The target was 5-hydroxyisourate hydrolase, an enzyme of uric acid breakdown, from a fungus of the class Agaricomycetes. The site combined strands bearing aromatic and small nonpolar side chains, a helical stretch with glutamates and a methionine, and neighbouring loops.

Target sequence: MSKSPITCHVLDSSIGRPAEGVAIQLQFFEPAKAEGDPDLFTPFAKGVTNSDGRCLDLLLPHEAKEMLHPGLYKIIFRTKEYFDRSNRESFYPWVEITFDLKNPNEHYHIPLLISPFSFTTYRGS

Starting binder, a nanobody of 115 residues: QLQLVESGGGLVQAGGSMRLSCAASRNINTYLMGWHRQAPGKQRELVAKILGPFTDYADSVKGRFTISRDNTKNTVYLQMNSLKVEDTAVYYCAARDMLTKEEYWGQGTQVTVSS

All structures and binding outcomes here were computed, and none was measured. Residues are numbered sequentially along each chain, without an antibody numbering scheme.

In the starting model, all three binding loops reached the target. In CDR1, T30 rested on target P43 and L32 on target M67. In CDR2, K49 formed a salt bridge with target E66, while L51, P53 and F54 covered target F28, E30, F44 and H69. In CDR3, M98 met target M67, L99 lay across target P43, A45 and K46, and K101 paired with target E63. This nanobody was the first working design, and swaps were carried forward only when they improved the prediction.

Round 1 made T30→S, after which the binder was predicted to grip the target about as tightly as before. Serine lacks threonine's methyl group, and packing against target P43 gave way to a glancing touch on target T42 and P43. That packing apparently mattered little, and T30 stayed.

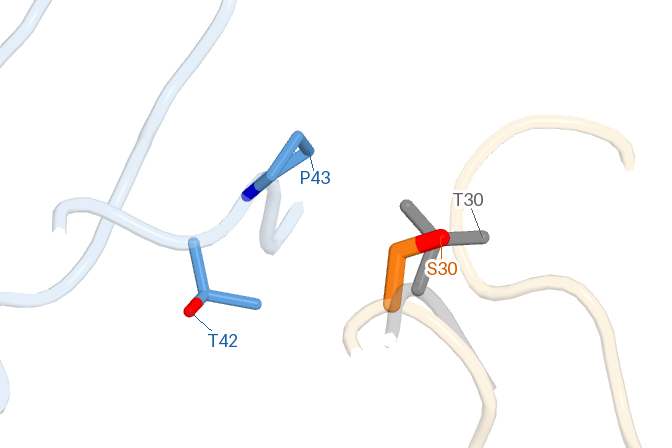
Binder T30→S beside target T42 and P43, with the old side chain gray, the new one orange and target residues blue. Dashes in these pictures mark polar contacts in a single prediction; the text goes by what most predictions agree on, which may be fewer bonds.

In round 2, the L32→F + L99→W variant showed poorer predicted binding. The leucines had rested on target M67 and the strand around target A45, but their aromatic replacements could not be placed reliably. Excess bulk was a plausible cause, though neither swap could be singled out.

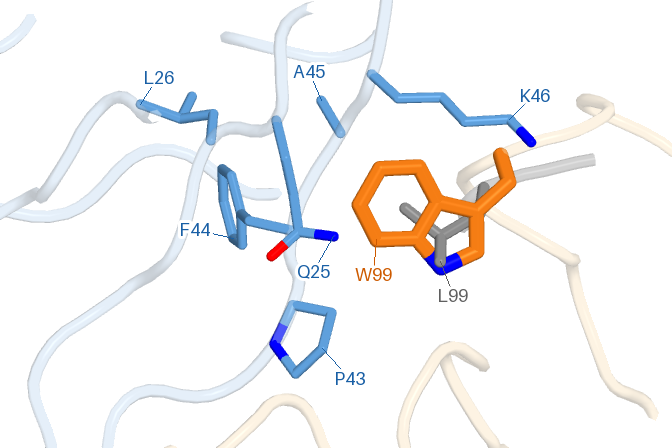
Binder L99→W near target Q25 and P43 through K46.

Round 3 tried K49→V + F54→L, and modelled binding deteriorated. No dependable pose emerged. Valine could not reproduce the lysine's salt bridge to target E66, and leucine lacked the ring that had met target F28 and H69, so either loss might have mattered.

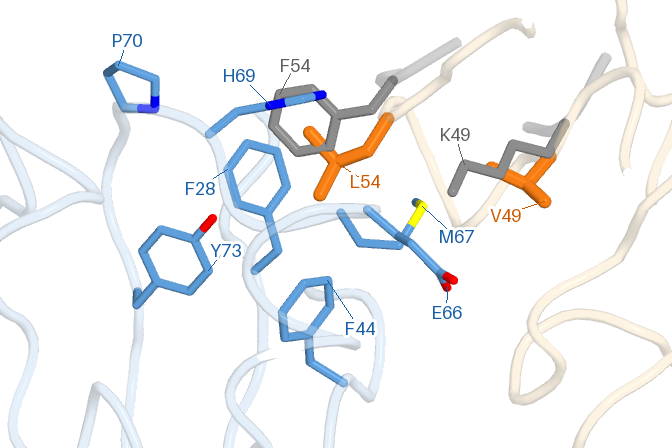
Binder K49→V + F54→L with target F28, E66, M67 and H69.

Once N29→F + L51→I + R96→F was made in round 4, the binder was expected to hold more loosely than the working design. Binder L51 had packed against target F44, while N29 and R96 had only grazed target T42 and E63, respectively. The new complex was too uncertain to explain the decline.

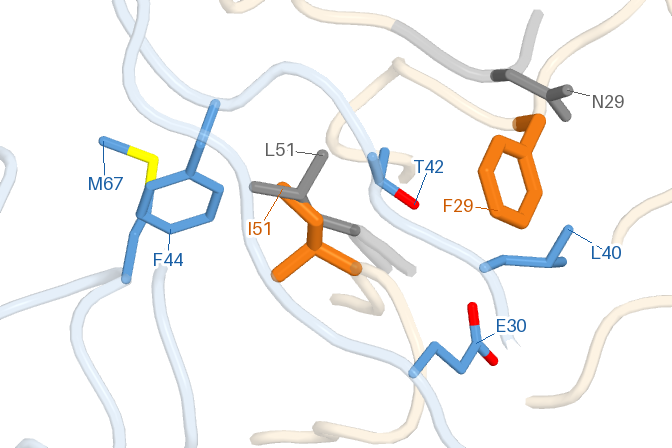
Binder N29→F + L51→I among target L40, T42, F44 and M67.

The F54→D + L99→Q variant of round 5 showed weaker computed binding. Both swaps put polar groups where hydrophobic side chains had covered the target, at its F28 and H69 and around its A45. Lost nonpolar packing was a reasonable inference, although no trustworthy pose supported it.

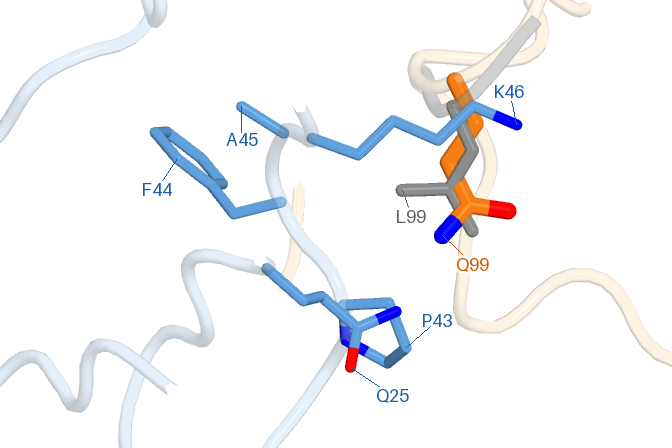
Binder L99→Q beside target P43, F44, A45 and K46.

For N29→R + T55→P in round 6, predicted binding improved. Where binder N29 had brushed target T42, the longer arginine hydrogen-bonded to it and packed against both it and target L40. Binder M98 and L99 gained contact with target F44, while T30, L51 and P53 lost their packing on target P43, F44 and F28, respectively. Binder position 55 made no steady contact before or after, but proline might have stiffened CDR2, so arginine could not take sole credit. Both swaps entered the working design.

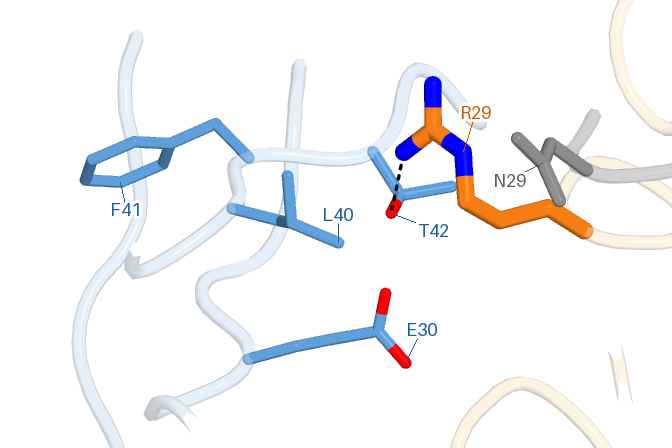
Binder N29→R with target E30, L40, F41 and T42.

After M98→I in round 7, the predicted grip was looser than that of the new working design. Methionine had spanned target F44 and M67, whereas isoleucine kept only F44. The shorter, branched hydrocarbon seemed to give up a contact without offering a replacement of its own, and gains by binder R29 and T30 did not compensate.

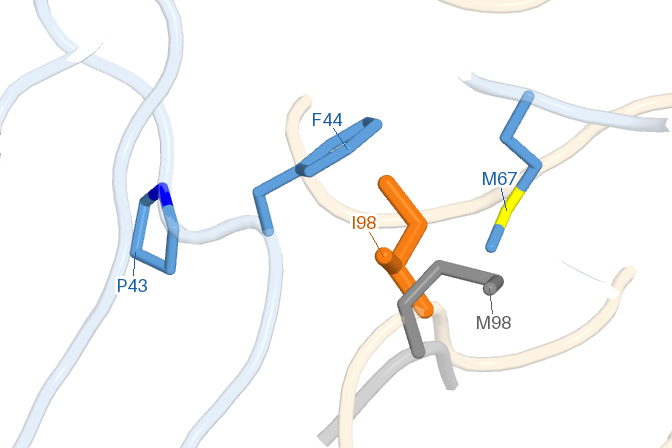
Binder M98→I near target P43, F44 and M67.

Round 8's L99→F variant bound less well in the prediction. The ring retained target P43, A45 and K46 and reached target Q25, but lost target F44. This isolated swap suggested that the strand suited leucine's shape, and that hydrophobicity alone was insufficient.

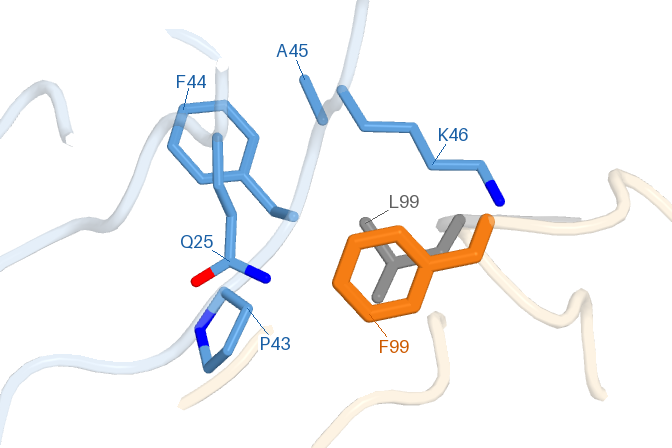
Binder L99→F with target Q25 and P43 through K46.

With F54→T + L99→Q in round 9, computed binding deteriorated sharply. The swaps removed the ring lying on target H69 and the leucine covering target P43 through K46. The variant could not be positioned with confidence, but the result echoed round 5, when the same positions became polar.

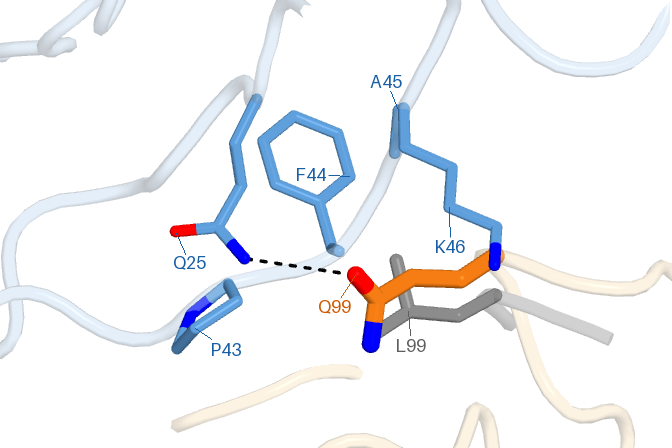
Binder L99→Q near target Q25, P43, F44 and K46.

Round 10 introduced T30→R + L99→G, and the binder was predicted to grip far more loosely. Binder T30 had been resting on target T42, and the new arrangement remained unresolved. Glycine left no side chain to cover the target strand, a likely cost, though the bulky arginine might also have interfered.

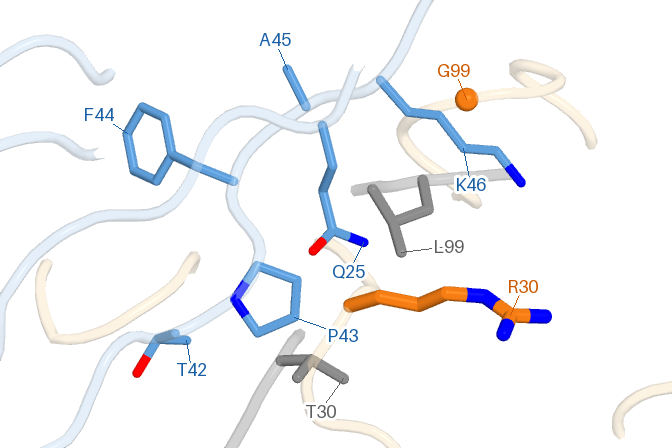
Binder T30→R + L99→G along target T42 through K46.

In round 11, the M98→N variant showed better predicted binding. Asparagine gave up target M67, as isoleucine had, but added a hydrogen bond to the backbone of target P43 while still touching target F44. Its amide apparently found a polar partner beside the aromatic ring. Elsewhere, binder L32 gained packing on target E66 and binder R29 lost packing on target T42. The working design took up N98.

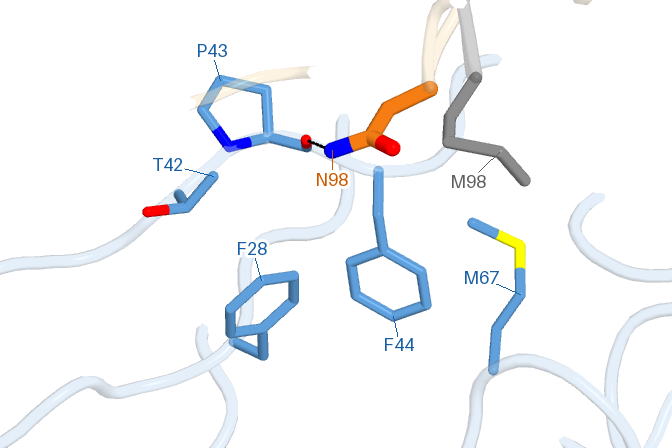
Binder M98→N among target F28, P43, F44 and M67.

Round 12 tested N98→F + L99→Y, and modelled binding fell steeply. Binder F98 packed against target F28, F44 and M67, while Y99 kept the leucine's partners and hydrogen-bonded to target Q25. These added contacts did not explain the fall. Loss of the asparagine's backbone hydrogen bond, or crowding by adjacent rings, might have outweighed them.

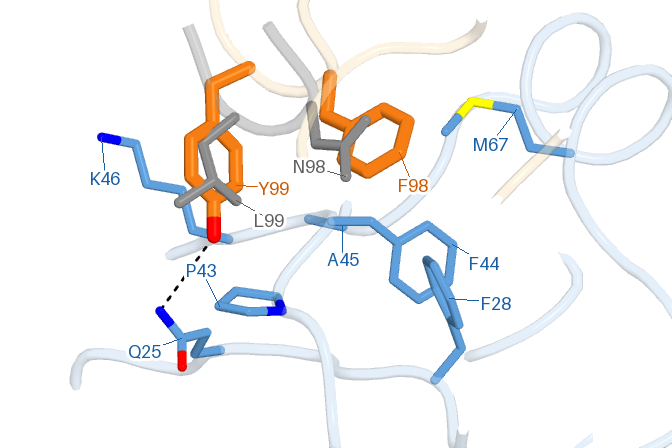
Binder N98→F + L99→Y with target Q25, F28, F44 and M67.

Once T100→E + K101→R was made in round 13, the binder was expected to grip more tightly. Binder T100 had lacked a steady partner, but glutamate formed a salt bridge with target K46. Arginine preserved the bridge to target E63, lay against target L60 and hydrogen-bonded to the backbone of target D57. Matching charges and arginine's broader reach plausibly helped, although the swaps were not separated. Binder K49 and R96 lost salt bridges to target E66, with K49 bonding to its backbone instead. Both swaps were kept.

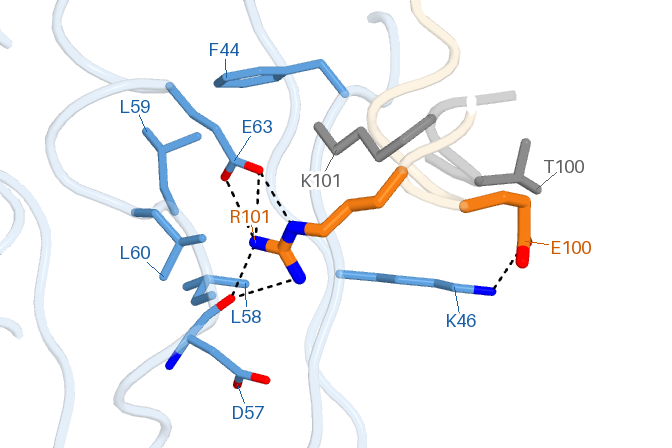
Binder T100→E + K101→R with target K46, D57, L60 and E63.

The N98→M variant of round 14 showed poorer computed binding. In the working design, binder N98 now bonded to the backbone of target F44 and touched target E63 and M67. Methionine offered only packing, on target F44 and M67, and binder R96 switched its salt bridge from target E63 to E66. The reversal supported the inferred value of a backbone hydrogen bond here.

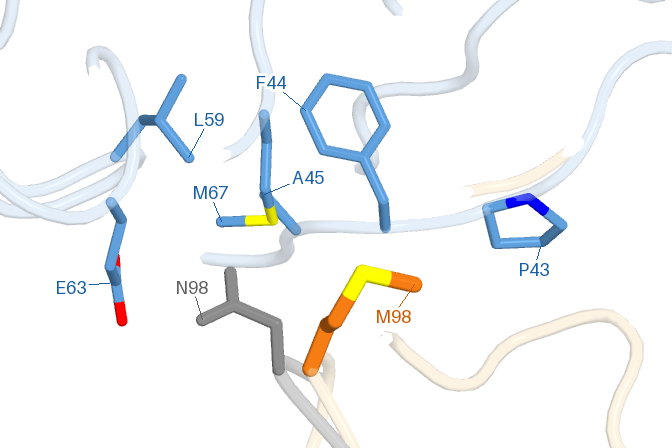
Binder N98→M near target F44, E63 and M67.

For L32→F + N98→I in round 15, predicted binding deteriorated greatly. Binder position 32 shifted from target M67 to E66, and isoleucine packed on target F44 and M67 without the backbone bond. Binder R96 also lost its bridge to target E63. Either swap could have contributed, since both traded a well-matched contact for a seemingly poorer one.

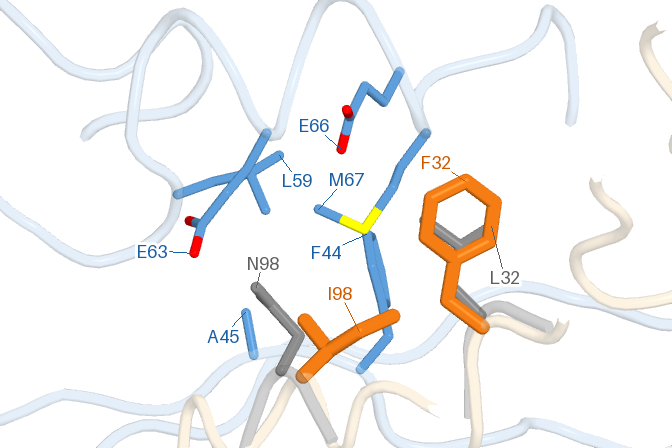
Binder L32→F + N98→I with target F44, E63, E66 and M67.

Round 16 made K49→E + R96→K + N98→D, and the modelled grip became far looser. The original residues had engaged target E66, E63 and the F44 backbone. No reliable pose was found, but adding carboxylates near the target's helical glutamates could well have caused repulsion, and aspartate lacks asparagine's side-chain hydrogen-bond donor.

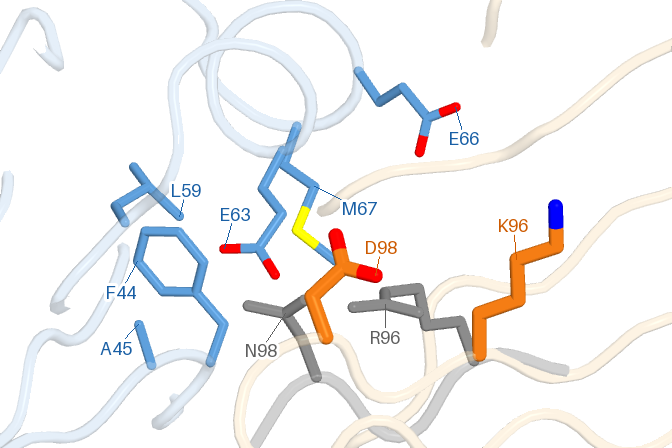
Binder R96→K + N98→D, laid onto the working design's pose, near target F44, E63 and E66.

In round 17, the T30→H + F54→Y + E103→D variant showed better predicted binding. Tyrosine kept a ring against target H69 and added a hydrogen bond to the backbone of target F29. Histidine only skimmed target T42 and P43, where threonine had packed on T42, and binder position 103 had no lasting contact in either form. Tyrosine's hydroxyl offered the most visible explanation, but its effect was not isolated. All three swaps were kept.

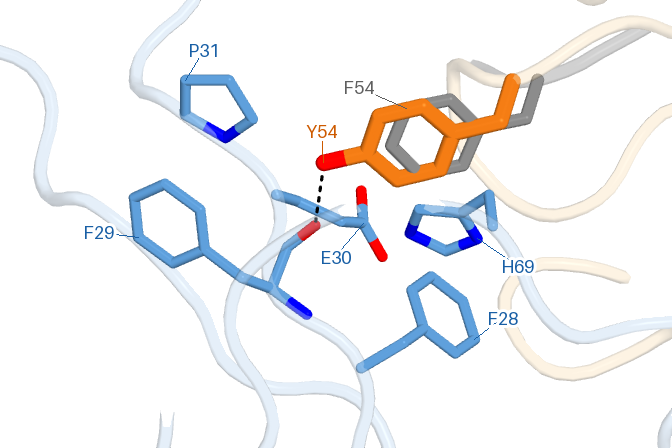
Binder F54→Y with target F28 through P31 and H69.

The best design overall thus carried N29→R + T30→H + F54→Y + T55→P + M98→N + T100→E + K101→R + E103→D. It was predicted to bind far better than the starting nanobody, with a confidently modelled interface.

Final sequence: QLQLVESGGGLVQAGGSMRLSCAASRNIRHYLMGWHRQAPGKQRELVAKILGPYPDYADSVKGRFTISRDNTKNTVYLQMNSLKVEDTAVYYCAARDNLEREDYWGQGTQVTVSS

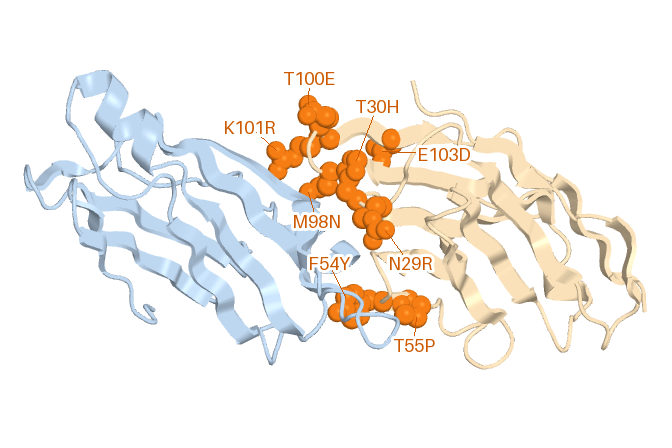
The whole final complex, with the target pale blue, the binder pale orange and side chains that differ from the start as orange spheres.

Against this target, the predictions favored a CDR3 that combined close packing with well-placed polar groups: leucine at 99 across target P43 through K46, a small neutral amide at 98 for the strand's backbone, an acid at 100 for target K46, and arginines at 96 and 101 for target E63. Around this core, they favored a binder with L32 and L51 on target M67, P53 and R29 at target E30, K49 at the backbone of target E66, and an aromatic ring at 54 on target H69, with tyrosine also reaching the target's backbone. Binder position 30 seemed tolerant. The predictions disfavored hydrophobic replacements for N98 and phenylalanine at 99. On the weaker evidence of combined swaps, they also argued against the other replacements tried for L99, a ring at 32, loss of the ring at 54, and acids facing the target's helical glutamates.